# Reading a minibinder's interface with a GST C-terminal domain

Our target was a GST C-terminal domain-containing protein from Peronosporaceae: MTIARYAVKLTGLYPQDPLECLRVDMVSESLVDVKTLISEIAYRTPDEAAKTEKTKKQLEESVHKTFKVLDGFIQKGPFFLGDNTTYGDLKFYDLTKNGLGKFPGGSPSRYPKLTILVSKVESDPNVAAYLAKHQQ

Our starting point was this 77-residue minibinder: SDDDDAEDGEISEEEDAELRAEAPKVVRILLMEFDRSPEALYIVRKGLRRQAKKASPREARYIRKVMRGLREIIEAQ

Modelled complex:
């Protein structure tokens, strides 16, 4: 067991059942392509504008593909594994809000189950208070 | 206040020092895993709080120190 997996398990946000672990890991893996493209754009210089524009189009396509798959993963909801929040839900939330928040079309608003997932994370009293303080 | 402010039961000075040494490692890992995202870290703390309620007194003490470390980072932002 990696030290990172131990730390996440301590939180209770990583499931014990092997099939549930697989699903959470699949959520995390589905986000990798999107995160890679965001990182590539972040490290581009102004003299790479054509390359950056091509990468932004790839990002938009990757986001739509990824969100369609993940919306289909949610059965009962609101989270990927049901009533209990997992590591995968938080990775998805962070990607949409903090990774994609500055890109047009990065919102999950076209995907109703993903929209509910985000809303449930934001309904946590501490999250809601943080957002009210830091967003206008 | 938060559960991470609760007084622990009596433990030896040696045990308390050990927990203080190990908890920062877990805090650092969790910060990296969630990209220091305050929103995610609040939910992580909620998960830790739930686990502490189920845990042995020793493990609960450890979890509470991790929760305190996360809160300090969130509040420092």

Let me walk you around the site. On the target, a helical stretch from I3 to T11 led into a loop at G12 and L13. A second stretch presented Y87, L90, K91, Y93, D94 and N98, and a third ran from V121 to L131. The binder met this surface with three helices and the loop joining the first two.

All the structures and binding effects I'll describe were computed rather than measured, so they may be mistaken. Each mutant was made from, and compared with, the best design so far, which I'll call the incumbent.

## Helix 1 and the turn into helix 2

The first mutation was E33Q, in binder helix 1. The glutamate had rested against target Y87, hydrogen-bonding to it, and shared a backbone hydrogen bond with target K91. The E33Q variant was predicted to bind about as well, so the incumbent stayed. Glutamine kept the hydrogen bond to Y87, suggesting that the charge mattered little in this setting.

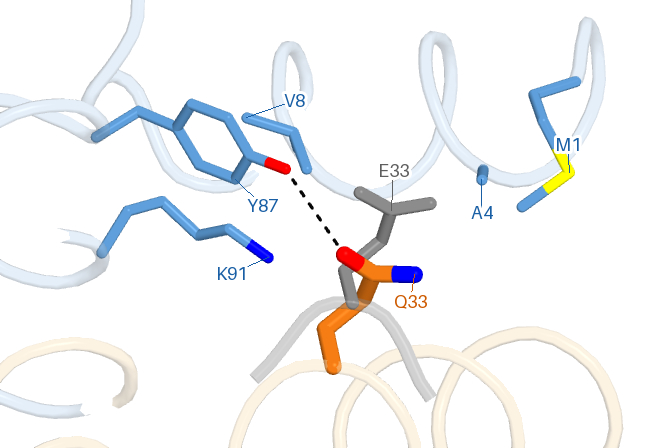
Binder mutation E33Q beside target Y87 and K91, with the old side chain gray, the new one orange and target residues blue. Throughout, dashed lines are the polar contacts of just the one model drawn; only those that persist from model to model count as bonds in the text.

Next came I29Q, E33Q and V44L together. Binder I29 had covered target I3, A4 and A7, E33 had met Y87 and K91, and V44 had touched T11 and L13. By prediction, this mutant should have bound less avidly than the incumbent. It had no reliable pose. Since E33Q alone was neutral, I suspected the polar glutamine at 29 or the larger leucine at 44.

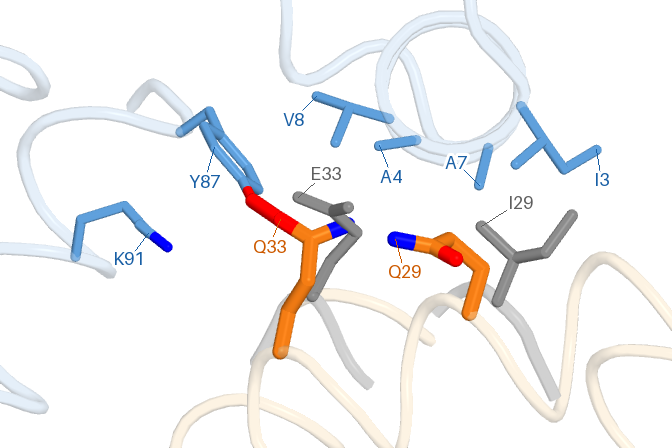
E33Q and I29Q with target I3, A4, A7, Y87 and K91.

Another mutant combined F34V, D35N and A40K. Binder F34 had leaned on target Y87 and L90, D35 had sat near D94, and A40 had grazed L90. If I had to sum up the prediction, it'd be far worse. With no dependable model of the complex, I couldn't divide the blame among the three.

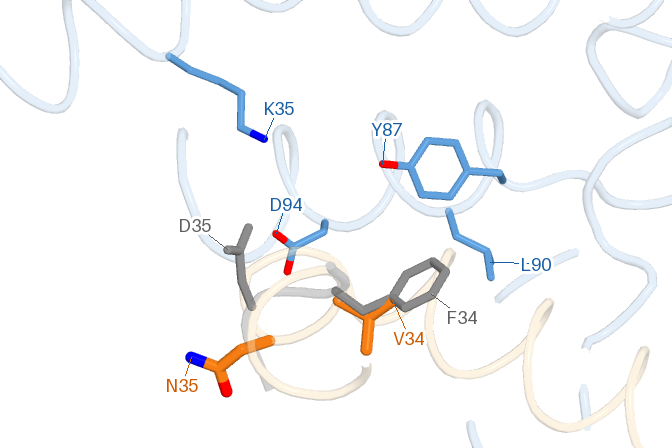
D35N and F34V overlaid on the incumbent's pose, with target K35, Y87, L90 and D94.

A40Y changed only that helix 2 alanine at the edge of target L90. Predicted binding strength seemed far lower than for the incumbent. No trustworthy pose emerged, but a plausible reading was that a tyrosine ring needed more room than this spot offered.

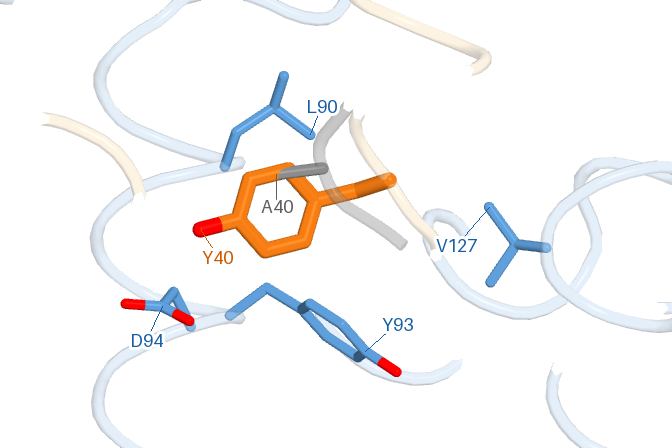
A40Y among target L90, Y93, D94 and V127.

D35G replaced the binder's loop aspartate, whose negative charge had lain close to that of target D94. This variant was predicted to bind far better, and it became the incumbent. Glycine only brushed D94. Binder E33 traded its backbone bond to target K91 for a salt bridge, and both E33 and F34 reached target V8, although binder S37 lost its hydrogen bond to N98. Relief of charge repulsion probably helped, perhaps along with glycine's backbone freedom.

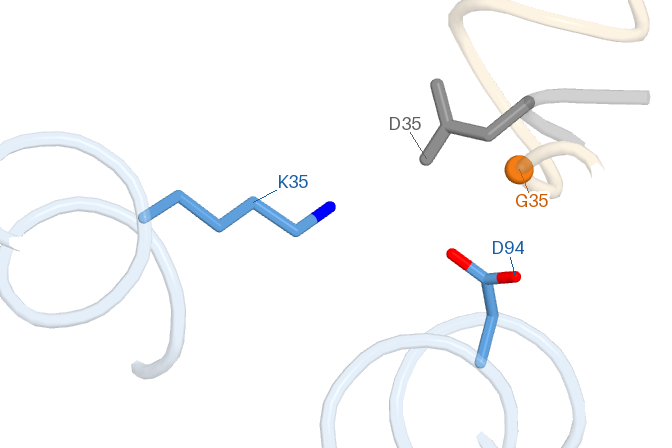
D35G with target K35 and D94.

## Along helices 2 and 3

Then came E39S, K46V and I63W. Binder E39 had lain against target Y93, V127, Y130 and L131, K46 had formed a salt bridge with D124, and I63 had touched L10. This mutant was expected to bind far less avidly than the incumbent. It couldn't be placed with confidence; the shortened side chain, the missing charge and the added bulk were all possible causes.

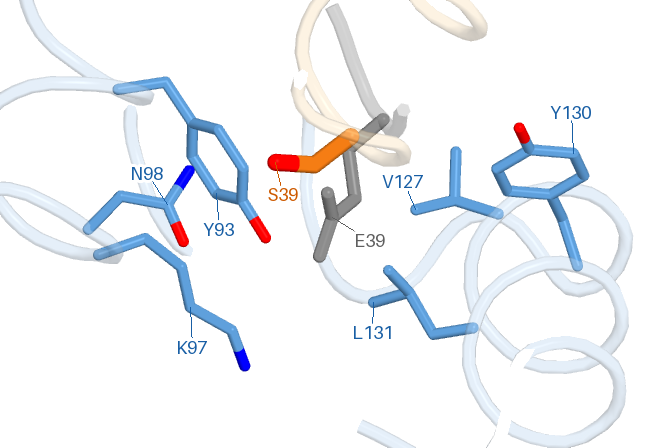
E39S with target Y93, V127, Y130 and L131.

Y62L exchanged a helix 3 tyrosine that had only skimmed target Y6 and L10. In a word, the prediction was better, and the mutation was carried forward. Leucine touched the same residues just as lightly, while binder E59 gained contact with L10 and binder R36 lost a backbone hydrogen bond to target D94. Those contacts didn't clearly explain the gain.

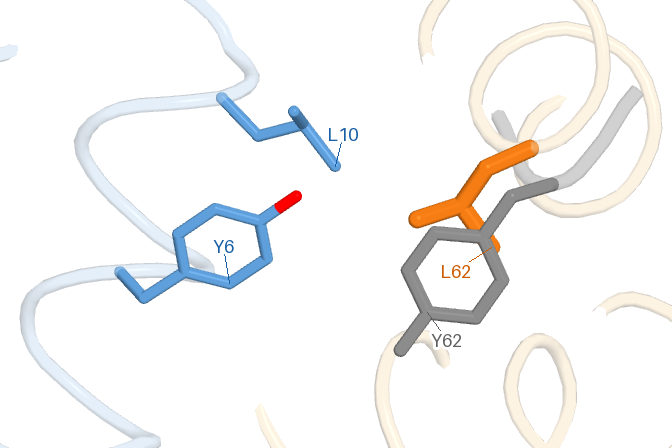
Y62L beside target Y6 and L10.

G47L put a side chain on a helix 2 glycine that had just reached target T11. Computed binding strength seemed far lower than for the incumbent. There was no convincing pose to inspect, but I inferred that the helix passed too close to the target to admit leucine.

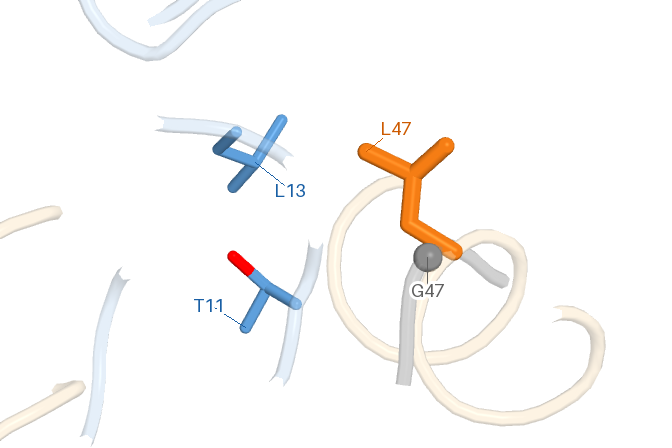
G47L near target T11 and L13.

E39D shortened the binder glutamate lying across target Y93, V127, Y130 and L131. The variant was predicted to bind far worse. Aspartate gained a hydrogen bond to Y93 but no longer reached L131. Binder S37 switched a hydrogen bond from target D94 to N98, and binder F34 left target T11. With the charge unchanged, reach appeared to be what mattered.

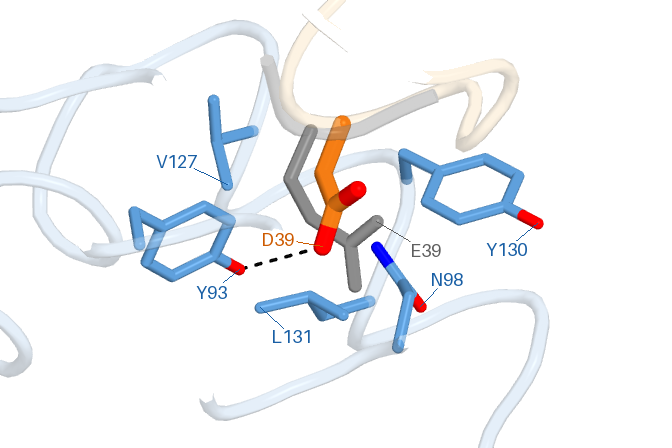
E39D with target Y93, N98, V127, Y130 and L131.

I11V, Y42L and M67R arrived together. Binder Y42, on helix 2, had rested on target N126 and Y130, while loop residue I11 and helix 3 residue M67 had no lasting target contact. My one-word summary of the prediction would be better, and all three entered the incumbent. Binder L42 met V127 and Y130, R36 regained its backbone bond to D94, and E39 let go of Y130. Leucine may have suited the nonpolar V127, but no mutant isolated its contribution.

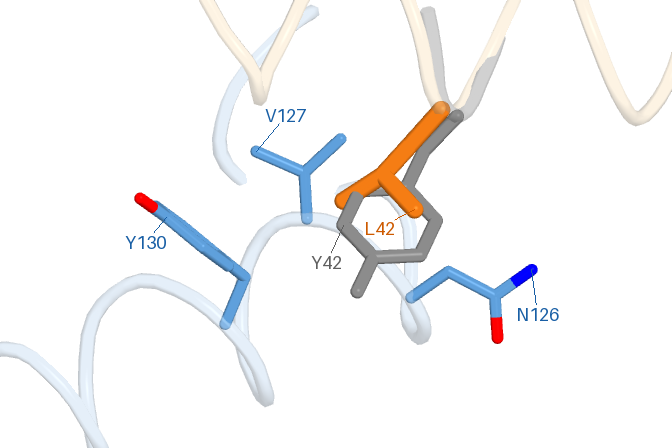
Y42L beside target N126, V127 and Y130.

The next mutant carried E22Y, G35E and L48G. Binder E22 and G35 had lightly touched target Y6 and D94 respectively, and L48 had nestled against L10 and T11. On the modelling, it should have bound far less avidly than the incumbent. Its placement was uncertain. Returning an acid beside D94 could have hurt, as could stripping away the leucine.

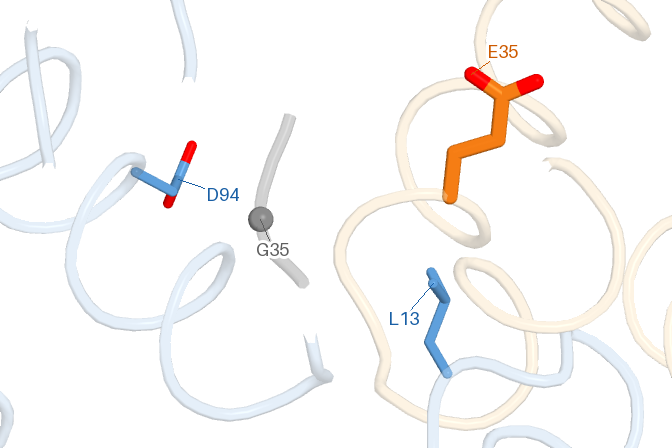
G35E overlaid on the incumbent's pose, with target L13 and D94.

L48K changed only that helix 2 leucine over target L10 and T11. Modelled binding strength seemed far below the incumbent's. No reliable pose was found, though pressing a charged amine into a largely nonpolar contact would likely have been costly.

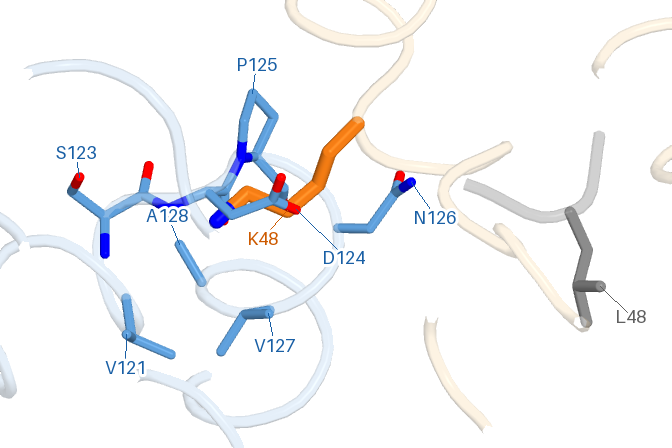
L48K overlaid on the incumbent's pose, with target V121, D124, N126 and V127.

I29T, E39L and A40T followed. Binder I29 had spanned target I3, A4 and A7, E39 had met Y93, V127 and L131, and A40 had grazed L90 and Y93. This variant was predicted to bind far worse. T29 lost I3, while L39 added Y130 and T40 pressed on L90. Binder R36 and S37 each lost a hydrogen bond to target D94, and F34 left T11. The extra packing may have displaced the loop, though I couldn't single out one mutation.

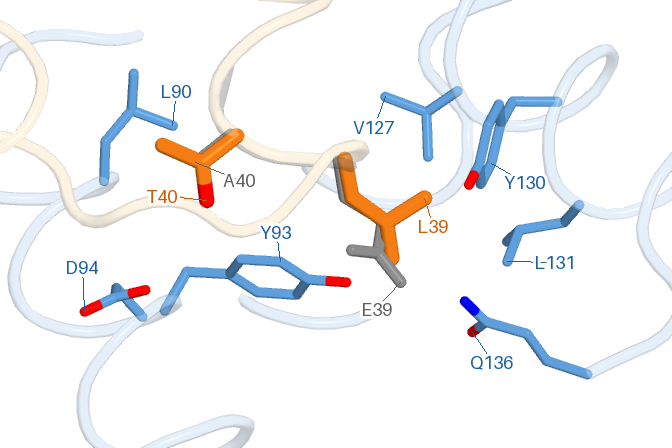
E39L and A40T with target L90, Y93, D94, V127, Y130 and L131.

L62F put a ring on helix 3 where leucine had skimmed target Y6 and L10. If I had to give the prediction one word, it'd be neutral, so leucine stayed. Phenylalanine sat more fully against L10, without evident benefit. Tyrosine's earlier disadvantage may therefore have come from its hydroxyl more than its ring, although the backgrounds differed.

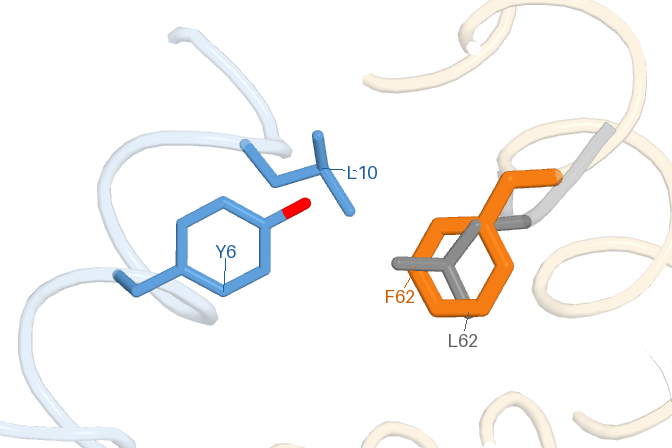
L62F beside target Y6 and L10.

## The loop and its flanks

A40W replaced the binder alanine lightly touching target L90 and Y93. Predicted binding strength seemed far lower than for the incumbent. Tryptophan lay against target Y93 and D94 and hydrogen-bonded to D94, but binder R36 and S37 lost their own bonds to that aspartate. Bulk here probably pushed the loop away, consistent with the poor showing of the mutants carrying lysine, tyrosine or threonine at 40.

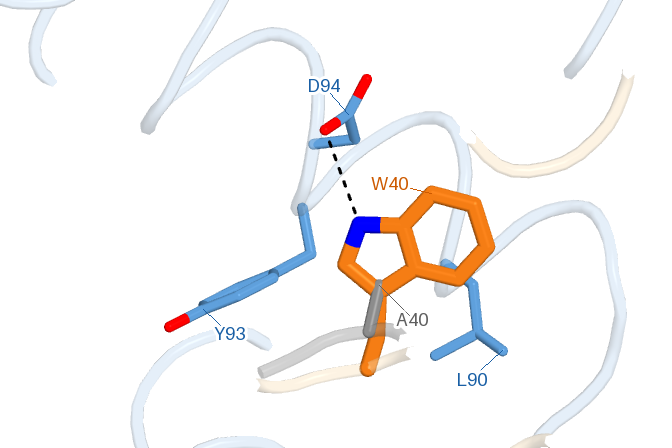
A40W among target L90, Y93 and D94.

G35Y changed the loop glycine that had brushed target D94. This mutant was expected to bind less avidly than the incumbent. Tyrosine contacted target K35 and D94, with a backbone hydrogen bond to the latter, but binder E33 lost target V8, and F34 lost T11 and L13. Since even an uncharged replacement cost something, glycine's small size or flexibility probably helped seat its neighbours.

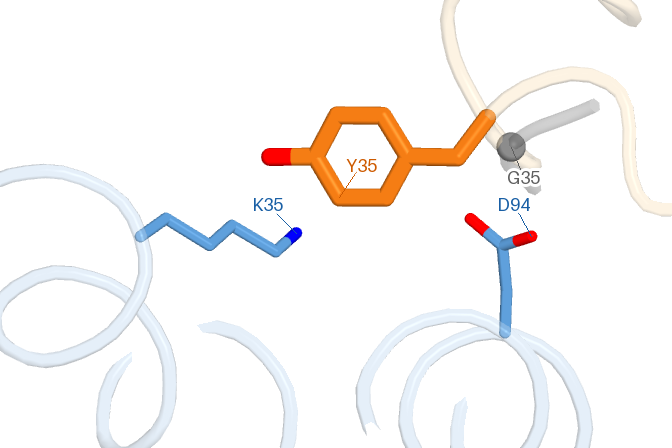
G35Y with target K35 and D94.

I29V, L30Y and F34Y all fell in helix 1. Binder I29 had covered target I3, A4 and A7, L30 had met A7 and T11, and F34 had sat among V8, T11, L13, Y87 and L90. Summed up briefly, the prediction was far worse. V29 lost I3, and Y34 kept only Y87 and L90, although Y30 added a hydrogen bond to A7's backbone. Eroded nonpolar packing was the likely cost, but the mutations weren't tried separately.

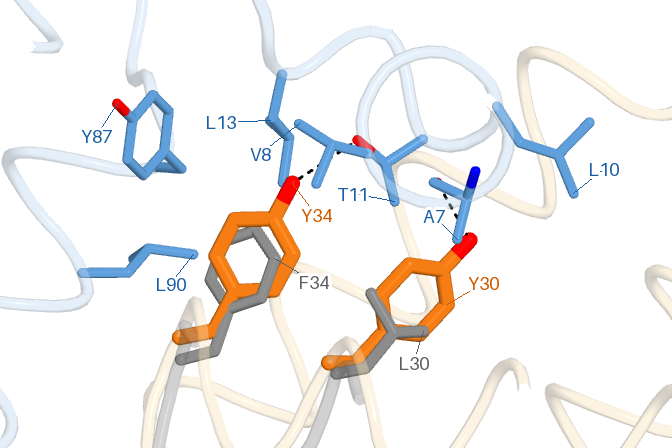
F34Y and L30Y with target A7, V8, T11, L13, Y87 and L90.

F34E, R36V and I63V altered that same phenylalanine, the loop arginine with its backbone bond to target D94, and the helix 3 isoleucine on target L10. Computed binding strength seemed far below the incumbent's. Binder E34 formed a salt bridge with target K91 but gave up T11, L13 and L90. V36 touched Y87 instead of bonding to D94, and V63 scarcely reached L10. Apparently the new charge pair couldn't repay the combined losses.

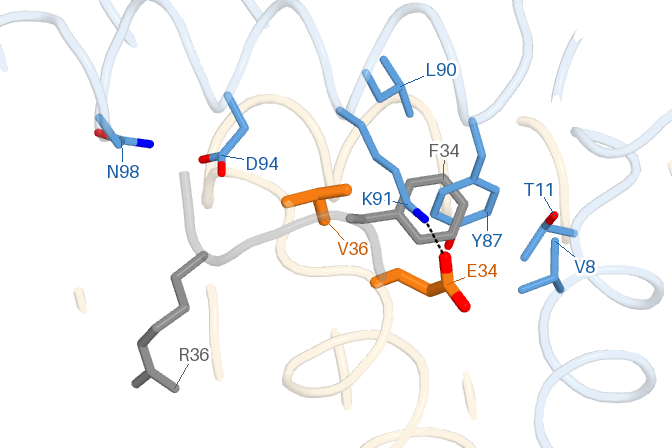
F34E and R36V with target V8, T11, Y87, L90, K91 and D94.

## The whole interface

The best design overall carried I11V, D35G, Y42L, Y62L and M67R, and was predicted to bind far better than the start, with a confidently modelled interface. Its sequence was: SDDDDAEDGEVSEEEDAELRAEAPKVVRILLMEFGRSPEALLIVRKGLRRQAKKASPREARLIRKVRRGLREIIEAQ

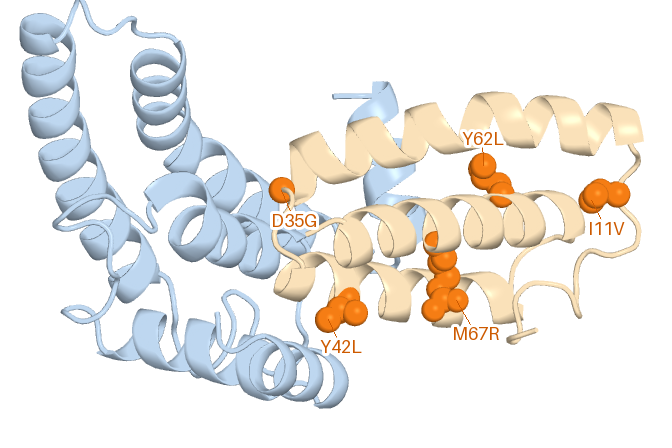
The whole final complex, with the target pale blue, the binder pale orange and side chains that differ from the start as orange spheres.

So what did this target want from a binder? The predictions favored nonpolar side chains over the target's first helix and adjoining loop: binder I29, L30, V44, L48 and I63, with F34 bridging across to target Y87 and L90. Of these, only L48 was changed alone. Along helix 2, they favored a full-length glutamate at 39, reaching target L131. The best design also placed L42 and I43 on target V127 and paired K46 with target D124 and E33 with target K91, though those contributions weren't isolated. At binder 62, leucine and phenylalanine served about equally.

Near target D94, the predictions favored glycine at binder 35 and a loop that kept S37 hydrogen-bonded to that aspartate. They argued against an acid at 35, a charge at 48, and added bulk at binder A40 or G47, where slight contact seemed to signal a tight fit with little room to fill.